# An antibody Fv against the RNA-binding protein KhpA

The target, KhpA from candidate phyla bacteria: MEDLLKYILEQIASSPEKIKVERSDEEAATVFTINAKDEDKGKIIGKGGKNIKAIRDIVSIIARKENKRVFLKVE

The starting Fv, heavy and light variable domains: VH: EVKLVESEGGLVQPGSSMKFSCTASGFTFSKSLMAWVRQVPGKGLEWVANILDQGYDVDYLDSLKSRFIISRDNAKNILYLQMSSLKSEDTATYYCARDSLAGLFDYWGQGTTLTVSS VL: DIVMTQSQKFMSTSVGDRVSVTCKASQNVNKFLAWYQQKPGQSPKALIYSATKRQSGVPDRFTGSGSGTDFTLTINNVQSEDLAYFCQQSDEPPLTFGGGTKLEIK

Structure prediction before any mutation:
């Protein structure tokens, strides 16, 4: 999960070396906190959240093996 | 103390629009997953929509996504539900709720009633 | 969509009794099941999450059990109020609720 998420984010970002992903396992969810340069946050989120929702949907397919809901936060 | 207070409900005609707000206090609203859940008379509870803390990622019940818009104002600690093209089946009590990430809506507002009737 | 079924809509009971409210999921939801209580004229109140874990402040007379598709809320020492109980799954969206079970106190 984390490797795929980080790979996708690095392909989007102008400064991939500044991408940091932190995983938090909650009782019924996995939350990934994404840190990026300000200019890359817009690319990751996309217009109307289109990009980040697509990324979450892909990661969530893999997360079904762990039976948890996935959420992505950009900070 | 966690507190969620929905705006006043009302009686509207089919085809109308309406917007509910929910004022939150007693927790860090800007870091919380929020939801609207409605209780339809005689049918029980139905999840309507949720919105992630930054407001960019939203999900809707498929049957409602063309007519309902969830949004939030983190500076004012307000959750919104914009409803358009209202139908009689939208008649319900609407609850503002916090999603705990433990698979539980752990705090609920007192509810606000929408009646859609000709 | 995962359908949550509470087959008994009403249950007659008396103060002090032990009652079991059942909930069945249309597919395996593992442990991702919550229970709520609703008093007349009030909003739902969280009781149980992860099938068996009591929410903070909930008395130990409420006990959740089960996993997979079959779940039970056991209520010991039933109180004097007419109350409704709902299950809800959180395994996958859309999050769905059971139709509810109302206790009728005789």
């Amino acid at each position: 999960m984390e490797d795929l998420l980080k790979y996708i984010l690095e392909q989007i970002a102008s400064s991939p070396e500044k991408i940091k992903v932190e995983r938090s396992d909650e009782e019924a969810a996995t939350v990934f906190t994404i840190n990026a340069k300000d200019e890359d946050k817009g690319k990751i989120i996309g217009k109307g959240g289109k990009n980040i929702k697509a990324i979450r949907d892909i990661v969530s397919i893999i997360a079904r093996k762990e039976n948890k809901r996935v959420f992505l936060k950009v900070e | 103390e966690v507190k969620l207070v929905e705006s006043e409900g009302g009686l509207v005609q089919p085809g109308s629009s309406m917007k509910f707000s929910c004022t939150a206090s007693g927790f860090t609203f800007s870091k919380s997953l929020m939801a609207w859940v409605r209780q339809v008379p005689g049918k029980g509870l139905e999840w309507v929509a949720n919105i992630l803390d930054q407001g960019y990622d939203v999900d809707y019940l498929d049957s409602l996504k063309s007519r309902f818009i969830i949004s939030r104002d983190n500076a004012k600690n307000i959750l919104y539900l914009q409803m358009s093209s209202l139908k009689s089946e939208d008649t319900a009590t609407y609850y503002c709720a916090r999603d705990s990430l433990a698979g539980l809506f752990d705090y609920w507002g007192q509810g606000t009633t929408l009646t859609v009737s000709s | 969509d995962i359908v949550m079924t509470q087959s008994q809509k009403f249950m007659s009971t008396s103060v002090g009794d032990r009652v079991s409210v059942t909930c069945k999921a249309s597919q395996n939801v593992n442990k991702f099941l919550a229970w709520y209580q609703q008093k007349p004229g009030q909003s739902p109140k969280a009781l149980i999450y992860s099938a068996t874990k009591r929410q903070s402040g909930v008395p130990d007379r409420f006990t959740g059990s089960g996993s997979g598709t079959d779940f039970t809320l056991t209520i010991n020492n039933v109180q004097s109020e007419d109350l409704a109980y709902f299950c809800q799954q959180s395994d996958e969206p859309p999050l769905t609720f059971g139709g509810g079970t109302k206790l009728e106190i005789k």

The site lay across strands of KhpA and the neighbouring helices and loops. A hydrophobic spot at Phe71 had charged company on either side, in Arg69 and Lys73. Helices supplied Ile45, Lys53 and Arg56, and loops supplied Glu26, Glu27, Ala28 and Asn67.

Binder residues carry H: for the heavy chain or L: for the light, and target residues have no prefix. Numbering is sequential along each chain and follows no antibody scheme. All the structures and binding effects described here were computed, and none was measured.

## CDR-H2 and the surroundings of Phe71

The H:Asp57Ser variant was predicted to show stronger binding than the starting design. In CDR-H2, the aspartate had rested against Arg56 in a salt bridge, whereas the serine only grazed Leu72. Across the interface, L:Asn30 stopped leaning on Asn67, but CDR-L3 gained backbone hydrogen bonds from L:Ser90 to Asn67 and from L:Asp91 to Lys68. The lost bridge may have been dispensable because H:Asp59 also paired with Arg56. The serine was carried forward.

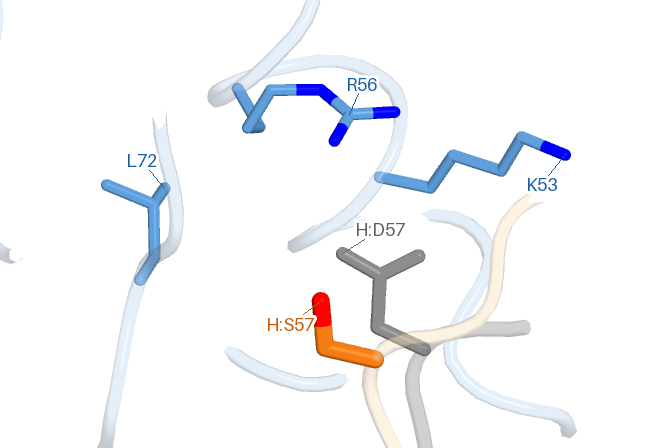
H:Asp57Ser, with the old side chain in gray, the new one in orange, and target residues Lys53, Arg56 and Leu72 in blue. Throughout, dashed lines are the polar contacts of just the one model drawn; some don't hold up in repeat predictions, and the text doesn't count them.

The variant combining H:Tyr56Trp and H:Leu101His was modelled as a weaker binder than the best design so far. Tryptophan kept the tyrosine's contacts with Ile45, Ile52 and Val74 but lost its hydrogen bond to the Val74 backbone. In CDR-H3, histidine still lay against Glu26, Ala29 and Phe71, trading a main-chain hydrogen bond with Ala28 for a bond to Glu26. The pose shifted too, so the cost could not be assigned to either replacement. Neither was kept.

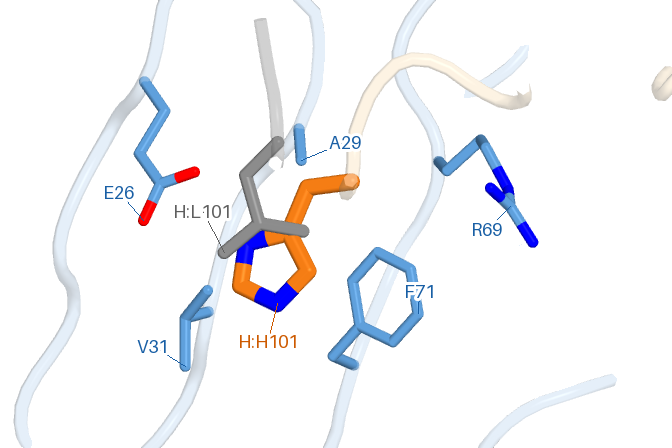
H:Leu101His among target residues Glu26, Ala29, Val31, Arg69 and Phe71.

Together, L:Phe32His and L:Leu95Asp weakened the predicted affinity. The CDR-L1 phenylalanine had touched both Ala28 and Asn67, while histidine reached only Asn67. In CDR-L3, aspartate turned a packing contact with Arg69 into a salt bridge, but H:Asp99 lost its own bridge to that arginine. The two carboxylates may simply have competed for one partner. The pair was dropped.

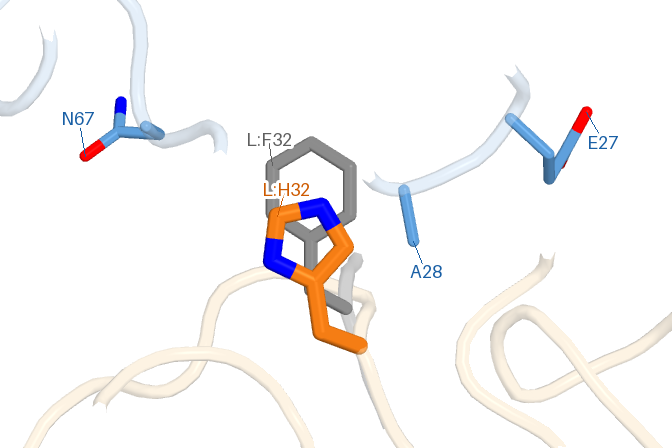
L:Phe32His beside target residues Glu27, Ala28 and Asn67.

The H:Val58Thr variant was computed to bind the target far worse. This CDR-H2 valine had only brushed Lys53, yet with threonine the Fv could not be placed reliably on KhpA. Exchanging a methyl for a hydroxyl hardly changes the shape, and the contacts did not explain so large an effect. Valine stayed.

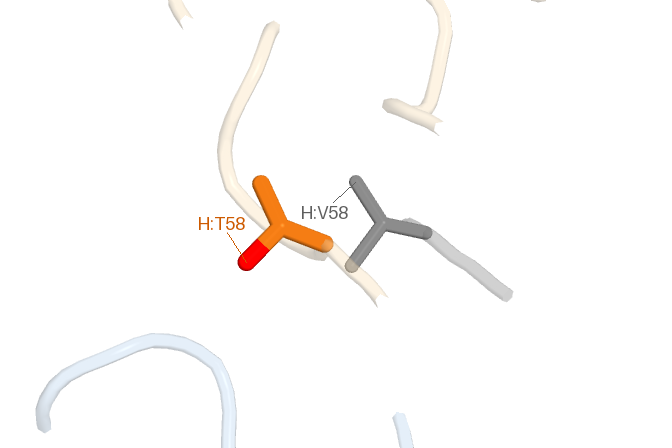
H:Val58Thr, with no target residue close enough to be drawn.

## The light-chain loops and the backbone of the target

L:Ser90Tyr with L:Asp91Glu was expected to weaken the complex greatly. These CDR-L3 neighbours had held Asn67 and Lys68 through backbone hydrogen bonds, and the variant had no trustworthy binding mode to compare. Such bonds require a close approach, which larger side chains might have obstructed. Both replacements were discarded.

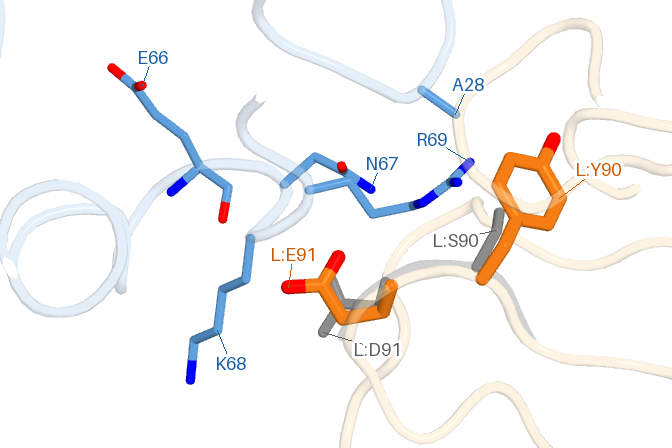
L:Ser90Tyr and L:Asp91Glu laid onto the earlier design's pose, with target residues Ala28, Glu66, Asn67, Lys68 and Arg69.

Pairing L:Lys53Tyr with L:Asp91Glu amounted to a large downgrade in predicted binding. Tyrosine removed the CDR-L2 charge that had paired with Glu27, glutamate altered the residue bonded to the Lys68 backbone, and again no dependable pose emerged. Its presence in both variants made L:Asp91Glu a suspect, though it was never tried alone. The best design so far was unchanged.

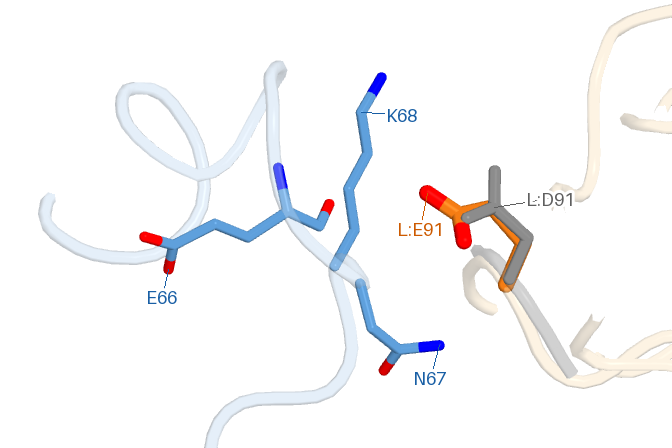
L:Asp91Glu laid onto the earlier design's pose, near target residues Glu66, Asn67 and Lys68.

The variant with H:Ser57Asn and L:Asn30Tyr was predicted to show far stronger binding than the best design so far. Where serine had only grazed Leu72, asparagine made a hydrogen bond to its backbone. An amide suits an exposed strand, since it can both donate and accept such bonds. In CDR-L1, L:Asn30 had no steady partner, while tyrosine lay against Arg64, whose flat guanidinium and long stem make good surfaces for a ring.

The pose shifted as well. H:Leu101 left Glu26, Ala28 and Ala29 and made a backbone hydrogen bond to Arg69, H:Val58 made one to Lys53, and L:Lys31 met Asn67. The gain could not be divided between the replacements, and both were carried forward.

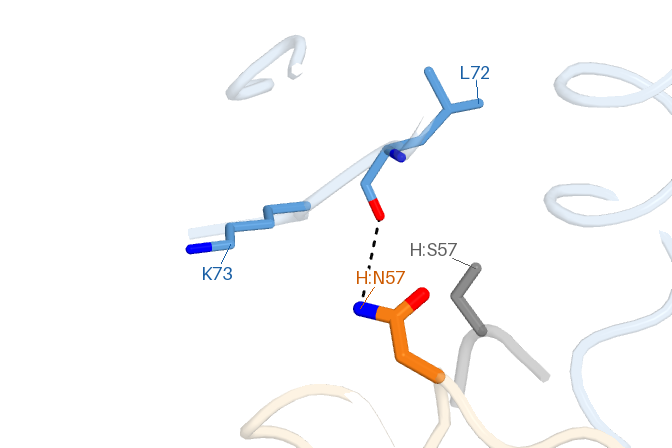
H:Ser57Asn alongside target residues Leu72 and Lys73.

## The rim of the interface

With H:Val58Thr and L:Thr52Ser, the Fv was modelled as a weaker binder than the best design so far. The new threonine lost the backbone hydrogen bond to Lys53, and H:Tyr56 lost its hold on Ile45 and the Val74 backbone. L:52 had no steady contact as either residue. Taken with the earlier single replacement, this suggested that valine helped to seat CDR-H2. Neither change was kept.

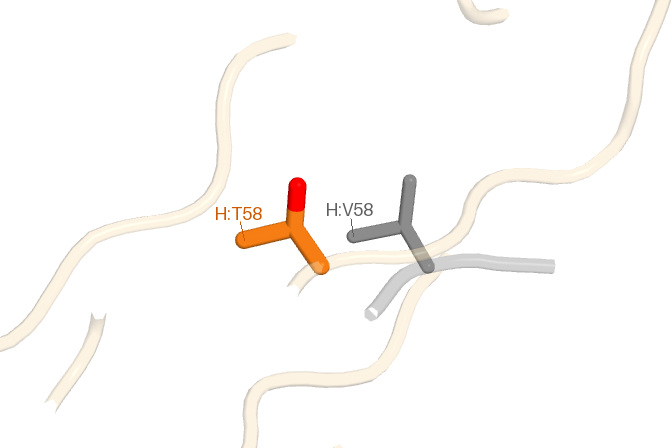
H:Val58Thr in close-up, with no target residue within drawing distance.

L:Val29Ile left the predicted affinity about where it was. Neither side chain at this CDR-L1 position made steady contact with KhpA, and the extra carbon was apparently tolerated without adding anything. Valine was retained.

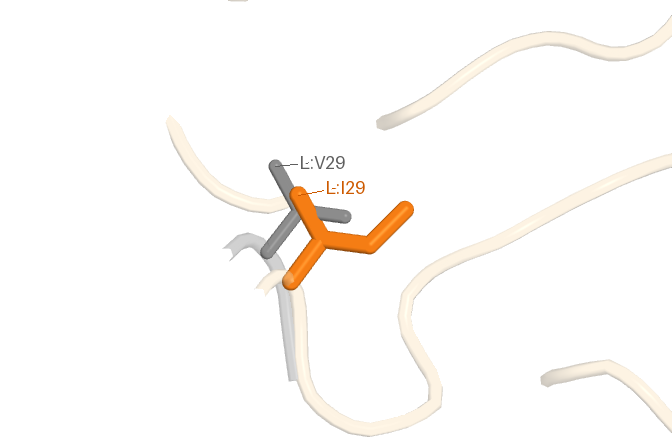
L:Val29Ile, with no target residue near enough to be shown.

## The heavy chain along Phe71 and Lys73

The variant carrying H:Leu33Glu and H:Leu101Trp was computed to bind far worse. Both leucines, one from CDR-H1 and one from CDR-H3, had rested on Phe71, and without them no reliable complex was found. A carboxylate is a poor partner for the face of a phenyl ring, and tryptophan may have been too bulky, but either could have been responsible. The leucines stayed.

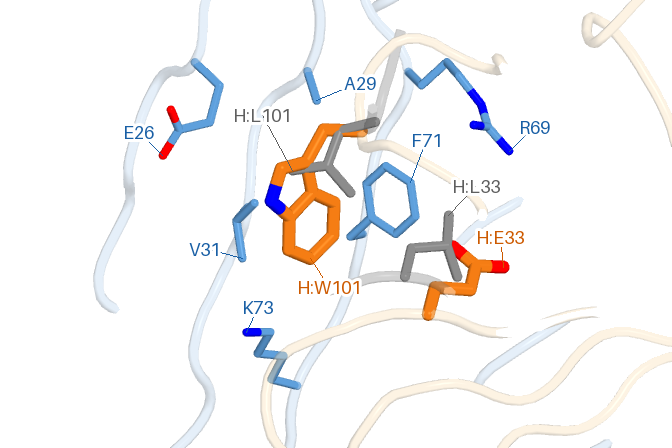
H:Leu33Glu and H:Leu101Trp with target residues Glu26, Ala29, Val31, Arg69, Phe71 and Lys73.

H:Leu101Val with L:Tyr49His was expected to weaken the complex greatly. Valine kept Phe71 and picked up Glu26, Ala29 and Val31, but lost the backbone hydrogen bond to Arg69. The framework tyrosine had both touched and hydrogen-bonded Glu27, whereas histidine found no steady partner. CDR-H2 also lost its hydrogen bonds to Val74, Leu72 and Lys53, which the added packing presumably could not repay. The pair was set aside.

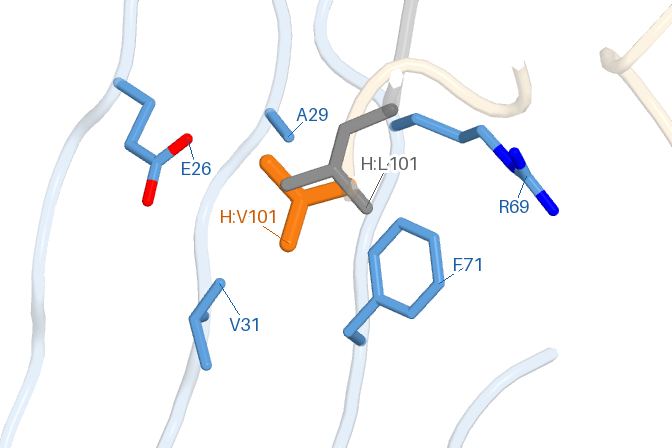
H:Leu101Val among target residues Glu26, Ala29, Val31, Arg69 and Phe71.

H:Asp53Tyr with L:Leu95Ala came out as a large downgrade in modelled binding. Tyrosine lay against Lys73 but could not reproduce the aspartate's salt bridge, and alanine gave up the leucine's marginal contact with Arg69. The lost charge pair seemed the likelier cause, although the leucine may also have supported the binder's own loops. Neither replacement was adopted.

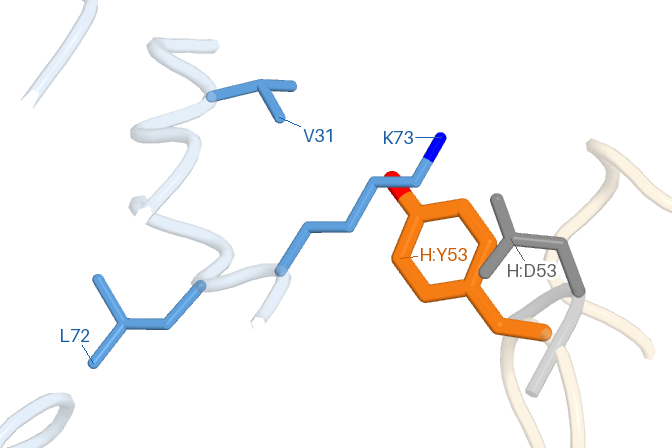
H:Asp53Tyr beside target residues Val31, Leu72 and Lys73.

The H:Gln54Lys variant was predicted to show weaker binding than the best design so far. Glutamine had made no steady contact, and lysine reached Glu75 to form a salt bridge. However, H:Asp53 now sat close to that same negative charge, H:Leu52 left Phe71, and H:Tyr56 lost Ile45 and its bond to Val74. The new bridge seemed to have come at the expense of the rest of CDR-H2, and glutamine remained.

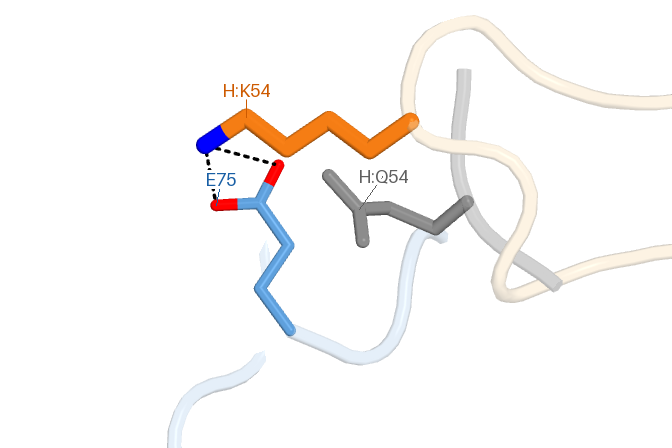
H:Gln54Lys and target residue Glu75, with the old binder laid onto the new pose.

## CDR-L1 and the stretch from Arg64 to Arg69

H:Asn57Ser together with L:Phe32Trp sharply weakened the predicted affinity. The return to serine removed the hydrogen bond to Leu72, leaving only glancing contact with Lys53 and Arg56. Phenylalanine had nestled among Arg64, Asn67, Lys68 and Arg69. Tryptophan kept Lys68 and bonded to the Asn67 backbone, but exchanged both arginines for Glu27 and Ala28. L:Tyr30 also left Arg64 and H:Leu101 returned to Glu26 and Ala28, as though the earlier shift had been partly undone. Neither change was kept.

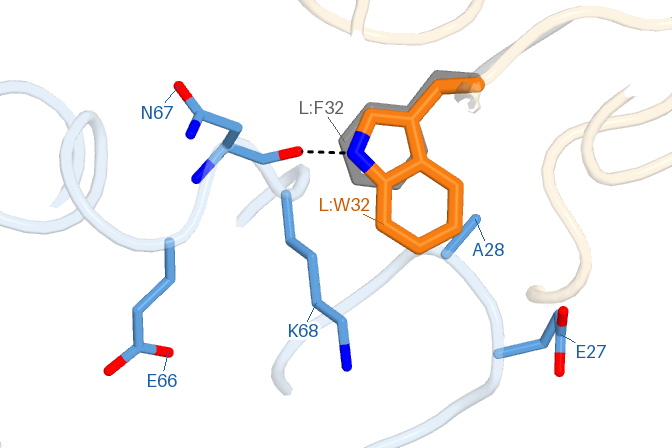
L:Phe32Trp with target residues Glu27, Ala28, Glu66, Asn67 and Lys68, the old binder laid onto the new pose.

The variant joining H:Leu101Val and L:Phe32Trp was computed to bind far worse. It adopted a different pose, in which valine lost Phe71 and only brushed Arg69, while tryptophan made faint contact with the target's Arg56 and Asp57. Both original residues had engaged Arg69, so changing them together may have removed much of what oriented the Fv. This pair was also dropped.

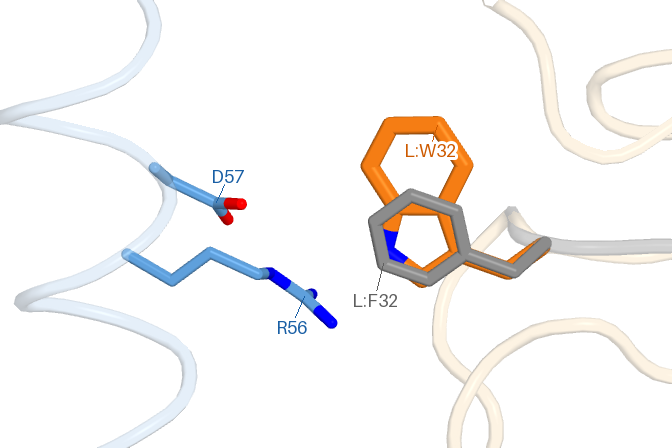
L:Phe32Trp near target residues Arg56 and Asp57, with the old binder laid onto the new pose.

## The interface as a whole

The best design overall carried H:Asp57Asn, reached by way of serine, and L:Asn30Tyr. It was predicted to bind far better than the start, with moderate confidence in the modelled interface.

Its sequence: VH: EVKLVESEGGLVQPGSSMKFSCTASGFTFSKSLMAWVRQVPGKGLEWVANILDQGYNVDYLDSLKSRFIISRDNAKNILYLQMSSLKSEDTATYYCARDSLAGLFDYWGQGTTLTVSS VL: DIVMTQSQKFMSTSVGDRVSVTCKASQNVYKFLAWYQQKPGQSPKALIYSATKRQSGVPDRFTGSGSGTDFTLTINNVQSEDLAYFCQQSDEPPLTFGGGTKLEIK

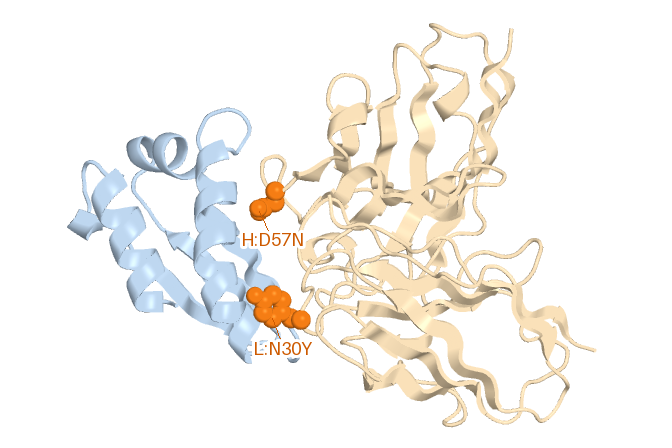
The final complex, with KhpA in pale blue, the binder in pale orange, and the side chains that differ from the start as orange spheres.

On the heavy chain, the predictions favored medium-sized aliphatic side chains around Phe71, supplied by H:Leu33, H:Leu52 and H:Leu101. They also favored polar groups able to reach the strand backbone, with H:Tyr56 bonding to Val74 and H:Asn57 to Leu72, and valine over threonine at H:58. Aspartates at H:53, H:59 and H:99 matched Lys73, Arg56 and Arg69, respectively. One like-charge approach, between H:Lys65 and the target's Lys53, remained unexplored.

On the light chain, the favored arrangement had aromatic rings at L:Tyr30 and L:Phe32 against the stretch from Arg64 to Arg69, with the acids L:Asp91 and L:Glu92 pairing with Arg64. The hydroxyl-bearing L:Tyr49 and the basic L:Lys53 held Glu27.

The predictions disfavored threonine at H:58 and lysine at H:54, each tried alone. Every variant that changed H:Leu101, L:Phe32, L:Asp91 or L:Leu95 also fared worse, though always with two replacements at once. More generally, they argued against adding a salt bridge or a larger ring where it cost existing packing and backbone hydrogen bonds.